# Shaping a minibinder to the helical surface of an Hpt domain

The surface covered by this binder belongs to an Hpt domain-containing protein from Pseudomonas. It is built mostly from helices, with a nonpolar patch of leucine, valine and isoleucine side chains and a number of charged residues and histidines around it. An 82-residue minibinder met this surface with its first and third helices.

Target sequence: MLAQISPAVFDIDHVQRLVGNDKTGLHALLRELRTSNFHDLQLLRRQDQDVEALGELAHRIKGAAQIVRAQEVVYRCERLERRCNDKTLAPVDLKMDVEALLQAMLHLDRQLASHALCSNHTE

Starting binder sequence: SRERKRRDIEEVLRLLRGVEKYITRKRLPELSEAEIDAVVDDINAEILAILLDAPGISTFYHMFAFIVGYFRRRLDELAAAA

Predicted starting complex, target first:
Amino acid sequence: MLAQISPAVFDIDHVQRLVGNDKTGLHALLRELRTSNFHDLQLLRRQDQDVEALGELAHRIKGAAQIVRAQEVVYRCERLERRCNDKTLAPVDLKMDVEALLQAMLHLDRQLASHALCSNHTE
Amino acid sequence: SRERKRRDIEEVLRLLRGVEKYITRKRLPELSEAEIDAVVDDINAEILAILLDAPGISTFYHMFAFIVGYFRRRLDELAAAA
């Protein structure tokens, strides 16, 4: 079976330290990340873009994931970016990479949602 | 490319705008919303110029860390000048 799966979907404590001990600021960032990820998920699902456009999309998705250290998403984006730079490949050759990235992004979004919903804070 | 780096920086700044406005409002509570937007825009313009020419800061994570640190320092400077 799989020897290793990502042990954490993202690093909430790291993000909290970067934005300070401010729960409202953290939740504002997480909401922006979910909005960005939702937009990118829609683009990825409608993928009949050429290989160059797909590589640019993977780059942007990777960036947002790096902020929260979502390592599985970053890994899938890096792999997809590299394969998009291989001029011997066509879009059909990338279908499994795109699906793996999509599934990693869906998993990340469920975890972001659970943190955003749990916090309604006020203090 | 430089154009790609610019787009990357602008994306990180967009993701951070809510946080930037929040900490500006806390640090400078006398400012109106329009003044808060102006402070954020001015500091973000500085950040964009700096990061475009910073070859050692190229990933979103490092841009994010730089931006948060720089923004807080500039707010402290603005607060001290008031």

All structures and binding outcomes here were computational estimates, and none was measured. Each design was made from the best one so far, called the baseline, and compared with it.

## Helix 1 and the target's acidic residues

The first design carried Y22->H. In helix 1, the binder's Y22 had hydrogen-bonded to target D22, a loop residue, and rested against target D22, T24 and G25. The design was predicted to bind more tightly and became the baseline. Histidine kept the same contacts with a smaller ring, while binder R4 lost a salt bridge to target E81, so the contacts did not explain the gain.

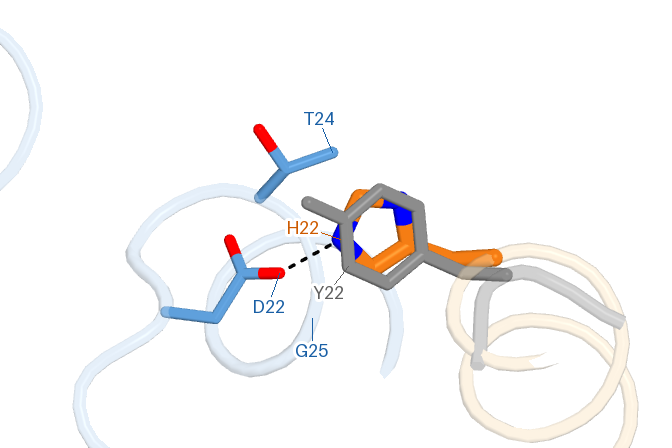
Y22->H, with the old side chain in gray, the new one in orange and target D22, T24 and G25 in blue. These views use one predicted model apiece and draw its polar contacts as dashes; only those that persist from model to model count as bonds in the text.

R14->H replaced a helix 1 arginine that formed a salt bridge with target E32. Predicted binding was essentially unchanged, and the baseline kept R14. The histidine lay against E32 and hydrogen-bonded to it, which may have compensated for the lost charge pair.

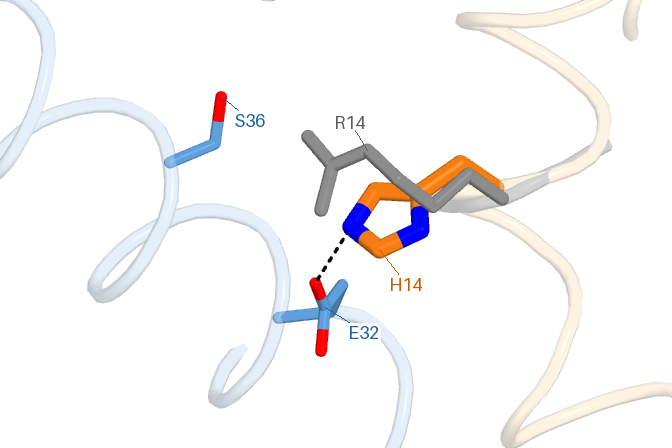
R14->H beside target E32 and S36.

Farther along helix 1, K26->D reversed the charge of a lysine paired with target D22. This mutation was predicted to destabilize the complex and was dropped. The aspartate made no lasting contact with the target. Losing the salt bridge was the likely cost, perhaps with some repulsion between the two carboxylates.

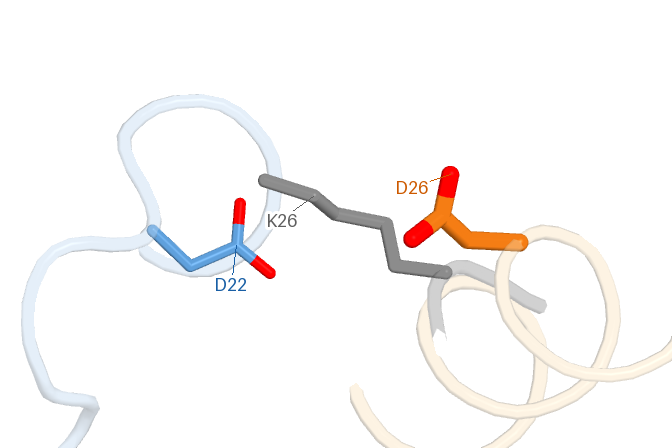
K26->D near target D22.

## Around the target's histidines

D8->A/Y61->D altered both contacting helices. Binder D8, in helix 1, had touched and hydrogen-bonded to target H59. Binder Y61, in helix 3, had hydrogen-bonded to target H14 and R69 and leaned on target H14 and Q66. The design was predicted to bind far more weakly and was set aside. It could not be placed reliably on the target, and the loss could not be divided between the mutations.

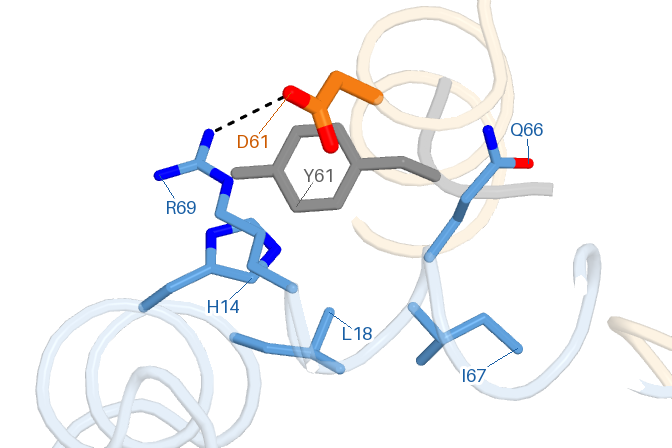
Y61->D with target H14, L18, Q66, I67 and R69.

R4->T/H22->R changed two distant sites on helix 1. Binder R4 had paired with target E56 and lain against target H59, while binder H22 had contacted target D22, T24 and G25. Weaker binding was predicted, so neither mutation was kept. T4 only grazed H59. R22 formed a salt bridge to D22 and a hydrogen bond to T24, but binder K26 lost its own bridge to D22. The arginine may simply have taken the lysine's partner, though either mutation could have caused the decline.

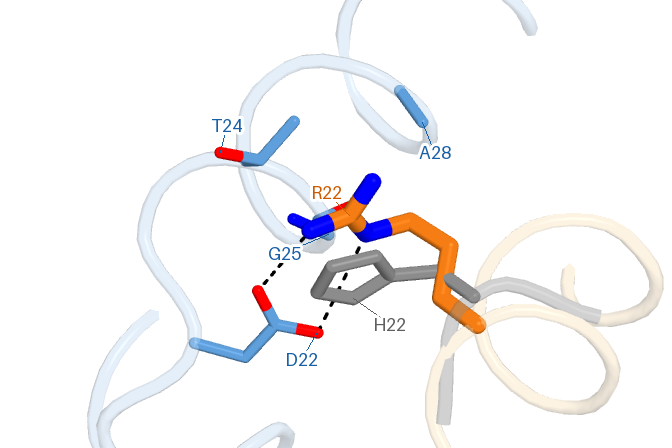
H22->R with target D22, T24, G25 and A28.

D8->M changed only the binder aspartate that hydrogen-bonded to target H59. It was predicted to destabilize the complex greatly, and D8 stayed. No dependable bound arrangement emerged. A short carboxylate readily accepts a hydrogen bond from histidine, and the longer, nonpolar methionine probably could not fill that role.

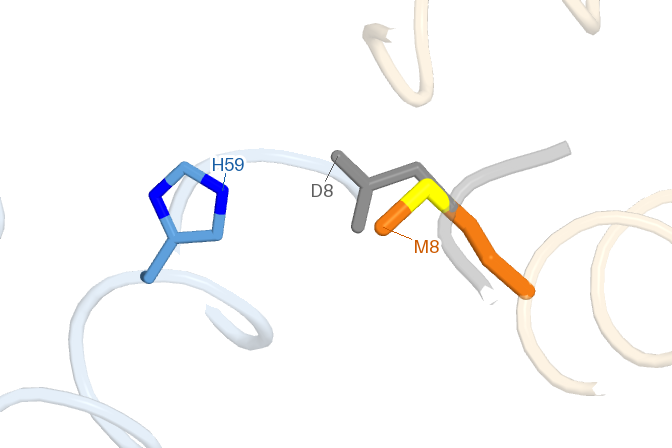
D8->M beside target H59.

D8->L/G18->V replaced the same H59 partner together with a helix 1 glycine that only brushed target A28. The pair was predicted to bind much more weakly and was discarded. Binder V18 settled against A28, but L8 hardly reached H59. Some contacts formed elsewhere, while helix 3 lost a hydrogen bond to target H14 and contacts with target L18 and Q66. The missing aspartate was a plausible cause, although the valine's effect was not isolated.

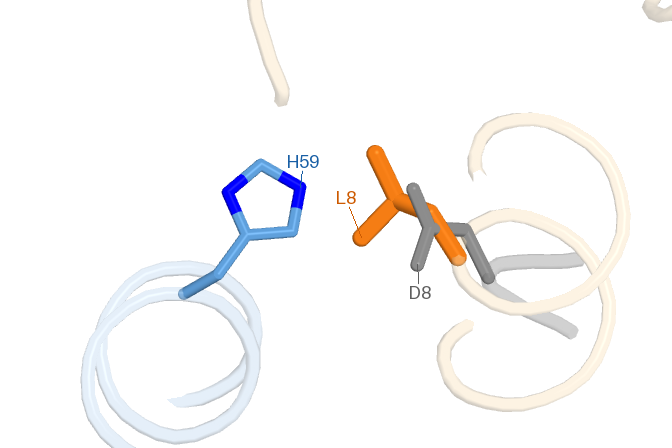
D8->L beside target H59.

## The nonpolar patch and its border

L15->K put a charge in place of a helix 1 leucine that lay against target E32 and L33. Much weaker binding was predicted, and the leucine was retained. The lysine hydrogen-bonded to target S36 and touched target A64, while binder R14 lost its salt bridge to E32. One hydrogen bond probably could not repay the cost of drawing a charged group out of water into a largely nonpolar site.

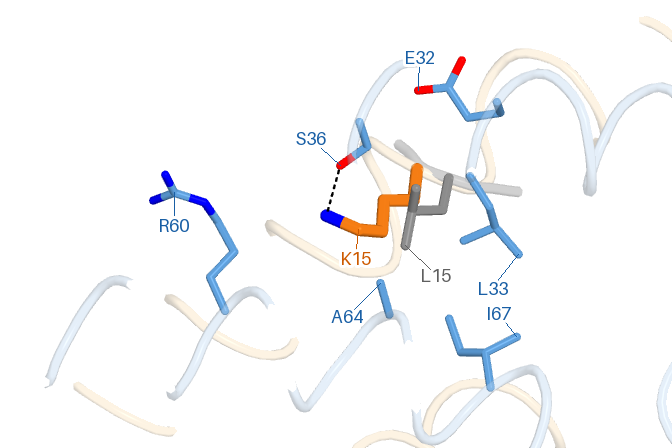
L15->K among target E32, L33, S36, R60, A64 and I67.

In helix 3, F64->W enlarged a ring that contacted target L18, L29 and I67. The mutation was predicted to destabilize the complex and was not carried forward. Tryptophan kept L18 and I67 but exchanged L29 for target H14, suggesting that the larger ring fitted this space less comfortably.

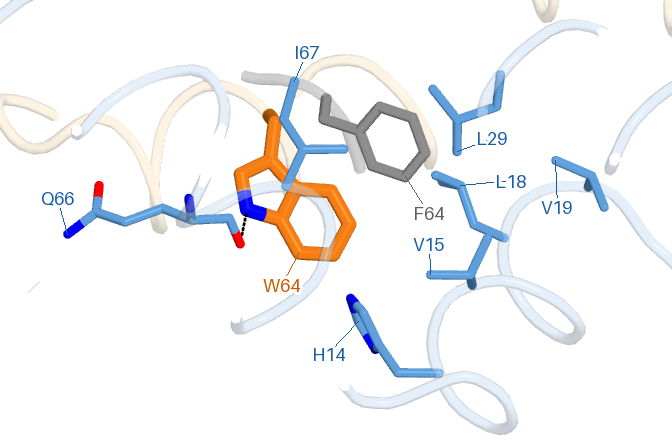
F64->W with target residues including H14, L18, L29 and I67.

F60->L/F66->V removed two rings from helix 3. Binder F60 had rested on target G63, whereas F66 had no consistent target contact. This design was predicted to bind far more weakly, leaving the baseline unchanged. Its position on the target was too uncertain to assign contacts. F66 may have supported the binder's own fold, but neither mutation was tested alone.

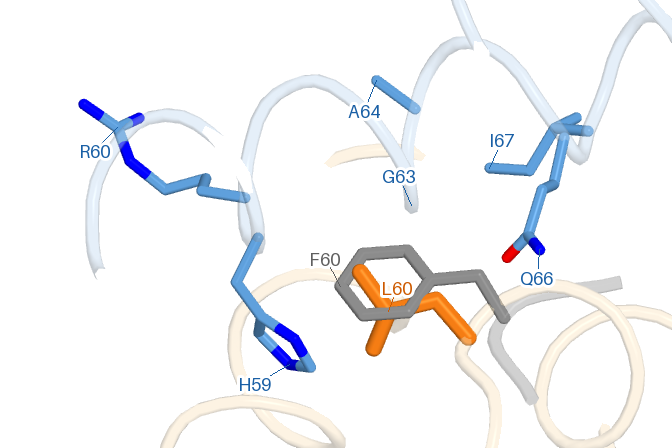
F60->L with target H59, R60, G63, A64, Q66 and I67.

I23->F/F60->Y replaced a helix 1 isoleucine that had no regular target partner and added a hydroxyl to the ring over target G63. Together the mutations were predicted to stabilize the complex, and both entered the baseline. Binder F23 reached target V19, and Y60 touched target I67 as well as G63. Wider coverage of nonpolar surface at either site could have accounted for the gain.

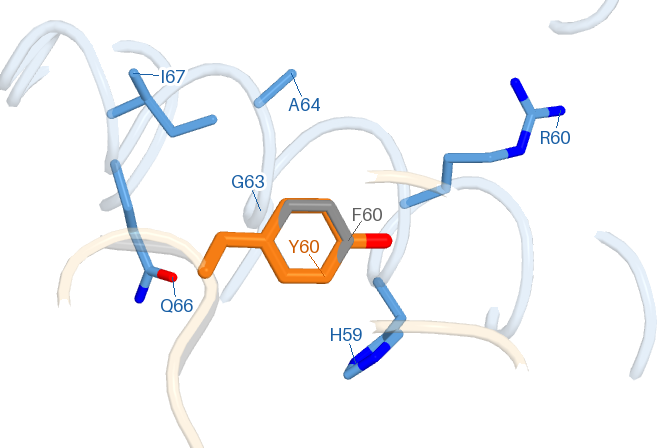
F60->Y with target H59, R60, G63, A64, Q66 and I67.

## Polar contacts of both helices

Y61->E replaced a helix 3 tyrosine that, in this baseline, simply leaned on target H14. The design was predicted to bind more tightly and took over as the baseline. Glutamate hydrogen-bonded to H14, touched target Q66 and formed a salt bridge with target R69, so charge pairing was a likely reason. The earlier aspartate at this position had come with D8->A, and its result therefore did not show that an acid was unwelcome here.

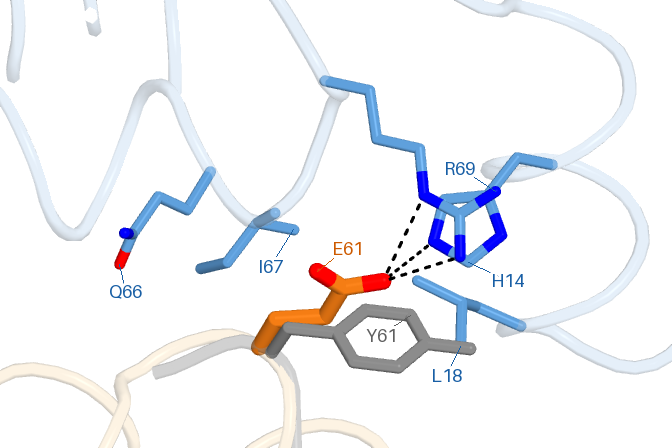
Y61->E with target H14, L18, Q66, I67 and R69.

D8->Y/R72->V exchanged two hydrogen-bonding residues. Binder D8 had engaged target H59, and R72 in helix 3 had engaged the backbone of target V19. The combination was predicted to destabilize the complex severely and was rejected. Y8 scarcely met H59, V72 had no persistent contact, and binder R14 lost its bridge to target E32. As in every other design lacking D8, the broken bond to H59 probably contributed, though R72->V may have added to the loss.

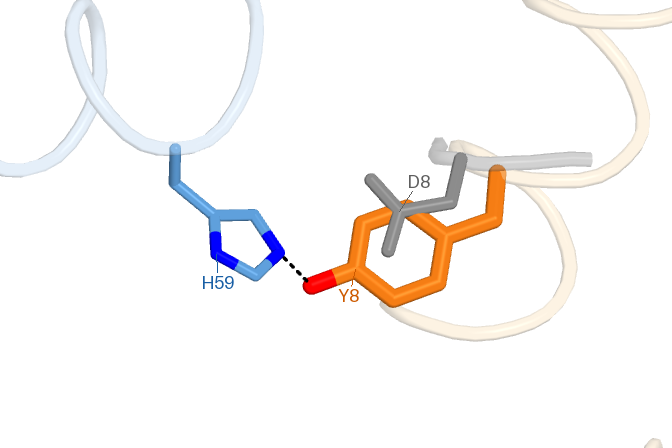
D8->Y beside target H59.

## Facing target L18 and the helix from H59 to I67

F64->A cut the helix 3 ring that touched target L18, L29 and I67 down to a methyl group. Tighter binding was predicted, and A64 joined the baseline. Alanine still contacted L18 and I67, while binder L16 now reached L29 and binder V19 met the target's V19. Binder E61 and R72 lost their hydrogen bonds to the target. Taken with the tryptophan result, this suggested that less bulk let the surrounding residues fit better.

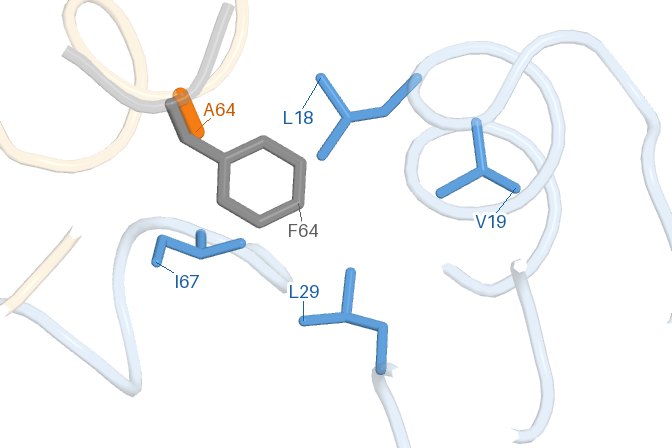
F64->A with target L18, V19, L29 and I67.

R4->H shortened a side chain near the start of helix 1 whose only contact in this baseline was with target H59. The design was predicted to bind about as tightly as before, and R4 remained. The histidine had no sustained target contact, implying that this position contributed little in that setting.

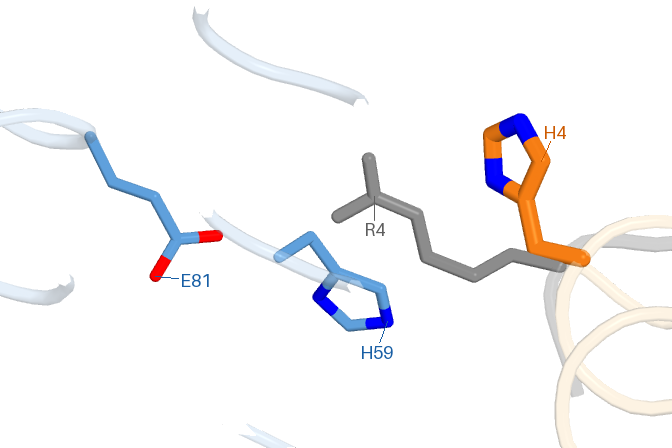
R4->H near target H59 and E81.

E11->H/Y60->G changed a helix 1 glutamate lying against target R60 and removed the helix 3 ring covering target G63 and I67. The pair was predicted to stabilize the complex and was kept. Binder H11 still touched R60, and the backbone of binder G60 hydrogen-bonded to target Q66. Binder V12 and L15 gained contacts with I67, and binder T59 with Q66. Removing the ring may have allowed a closer approach, but the histidine's share could not be separated.

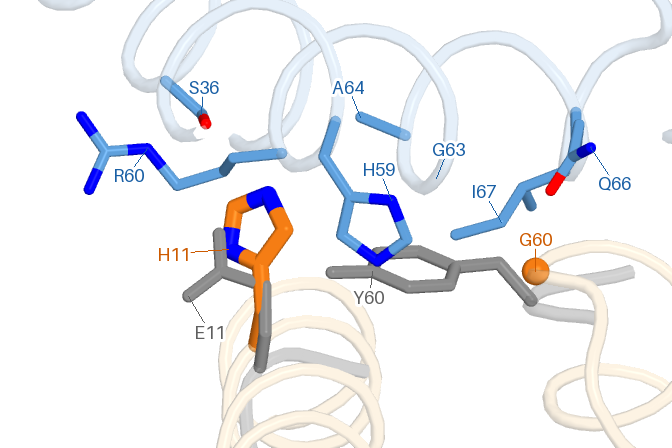
E11->H/Y60->G with target residues including H59, R60, G63, Q66 and I67.

## The whole interface

That last design was the best overall. It carried E11->H/Y22->H/I23->F/F60->G/Y61->E/F64->A relative to the start and was predicted to bind far more tightly, with a confidently modelled interface.

Final binder sequence: SRERKRRDIEHVLRLLRGVEKHFTRKRLPELSEAEIDAVVDDINAEILAILLDAPGISTGEHMAAFIVGYFRRRLDELAAAA

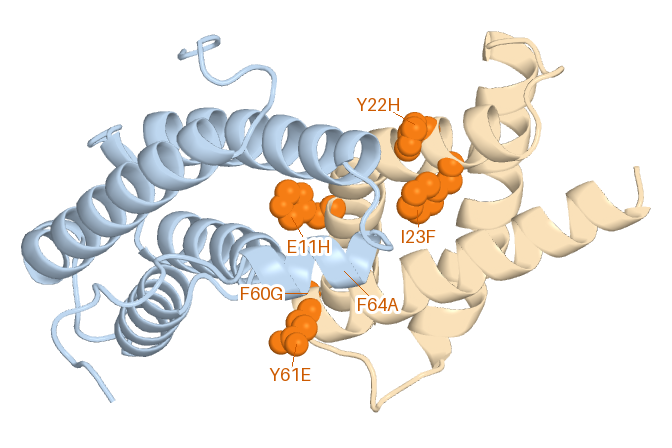
The final complex, with the target in pale blue, the binder in pale orange and side chains that differ from the start as orange spheres.

The predictions favored polar partners matched to the target's charged residues and histidines. Binder D8 faced target H59, binder H22 and K26 faced target D22, and binder E61 paired with target R69. Binder positions 4 and 14 were more forgiving, each accepting histidine with little predicted change.

Over the nonpolar patch, the predictions favored hydrophobic side chains on helix 1, where V12, L15, L16, V19 and F23 together covered target V19, L29, L33 and I67. On helix 3 they favored small residues: alanine at 64 and, in combination with H11, glycine at 60. They argued against replacing D8 with nonpolar or aromatic residues, putting lysine at 15, reversing the charge at 26, enlarging the ring at 64, or making F60->L/F66->V together.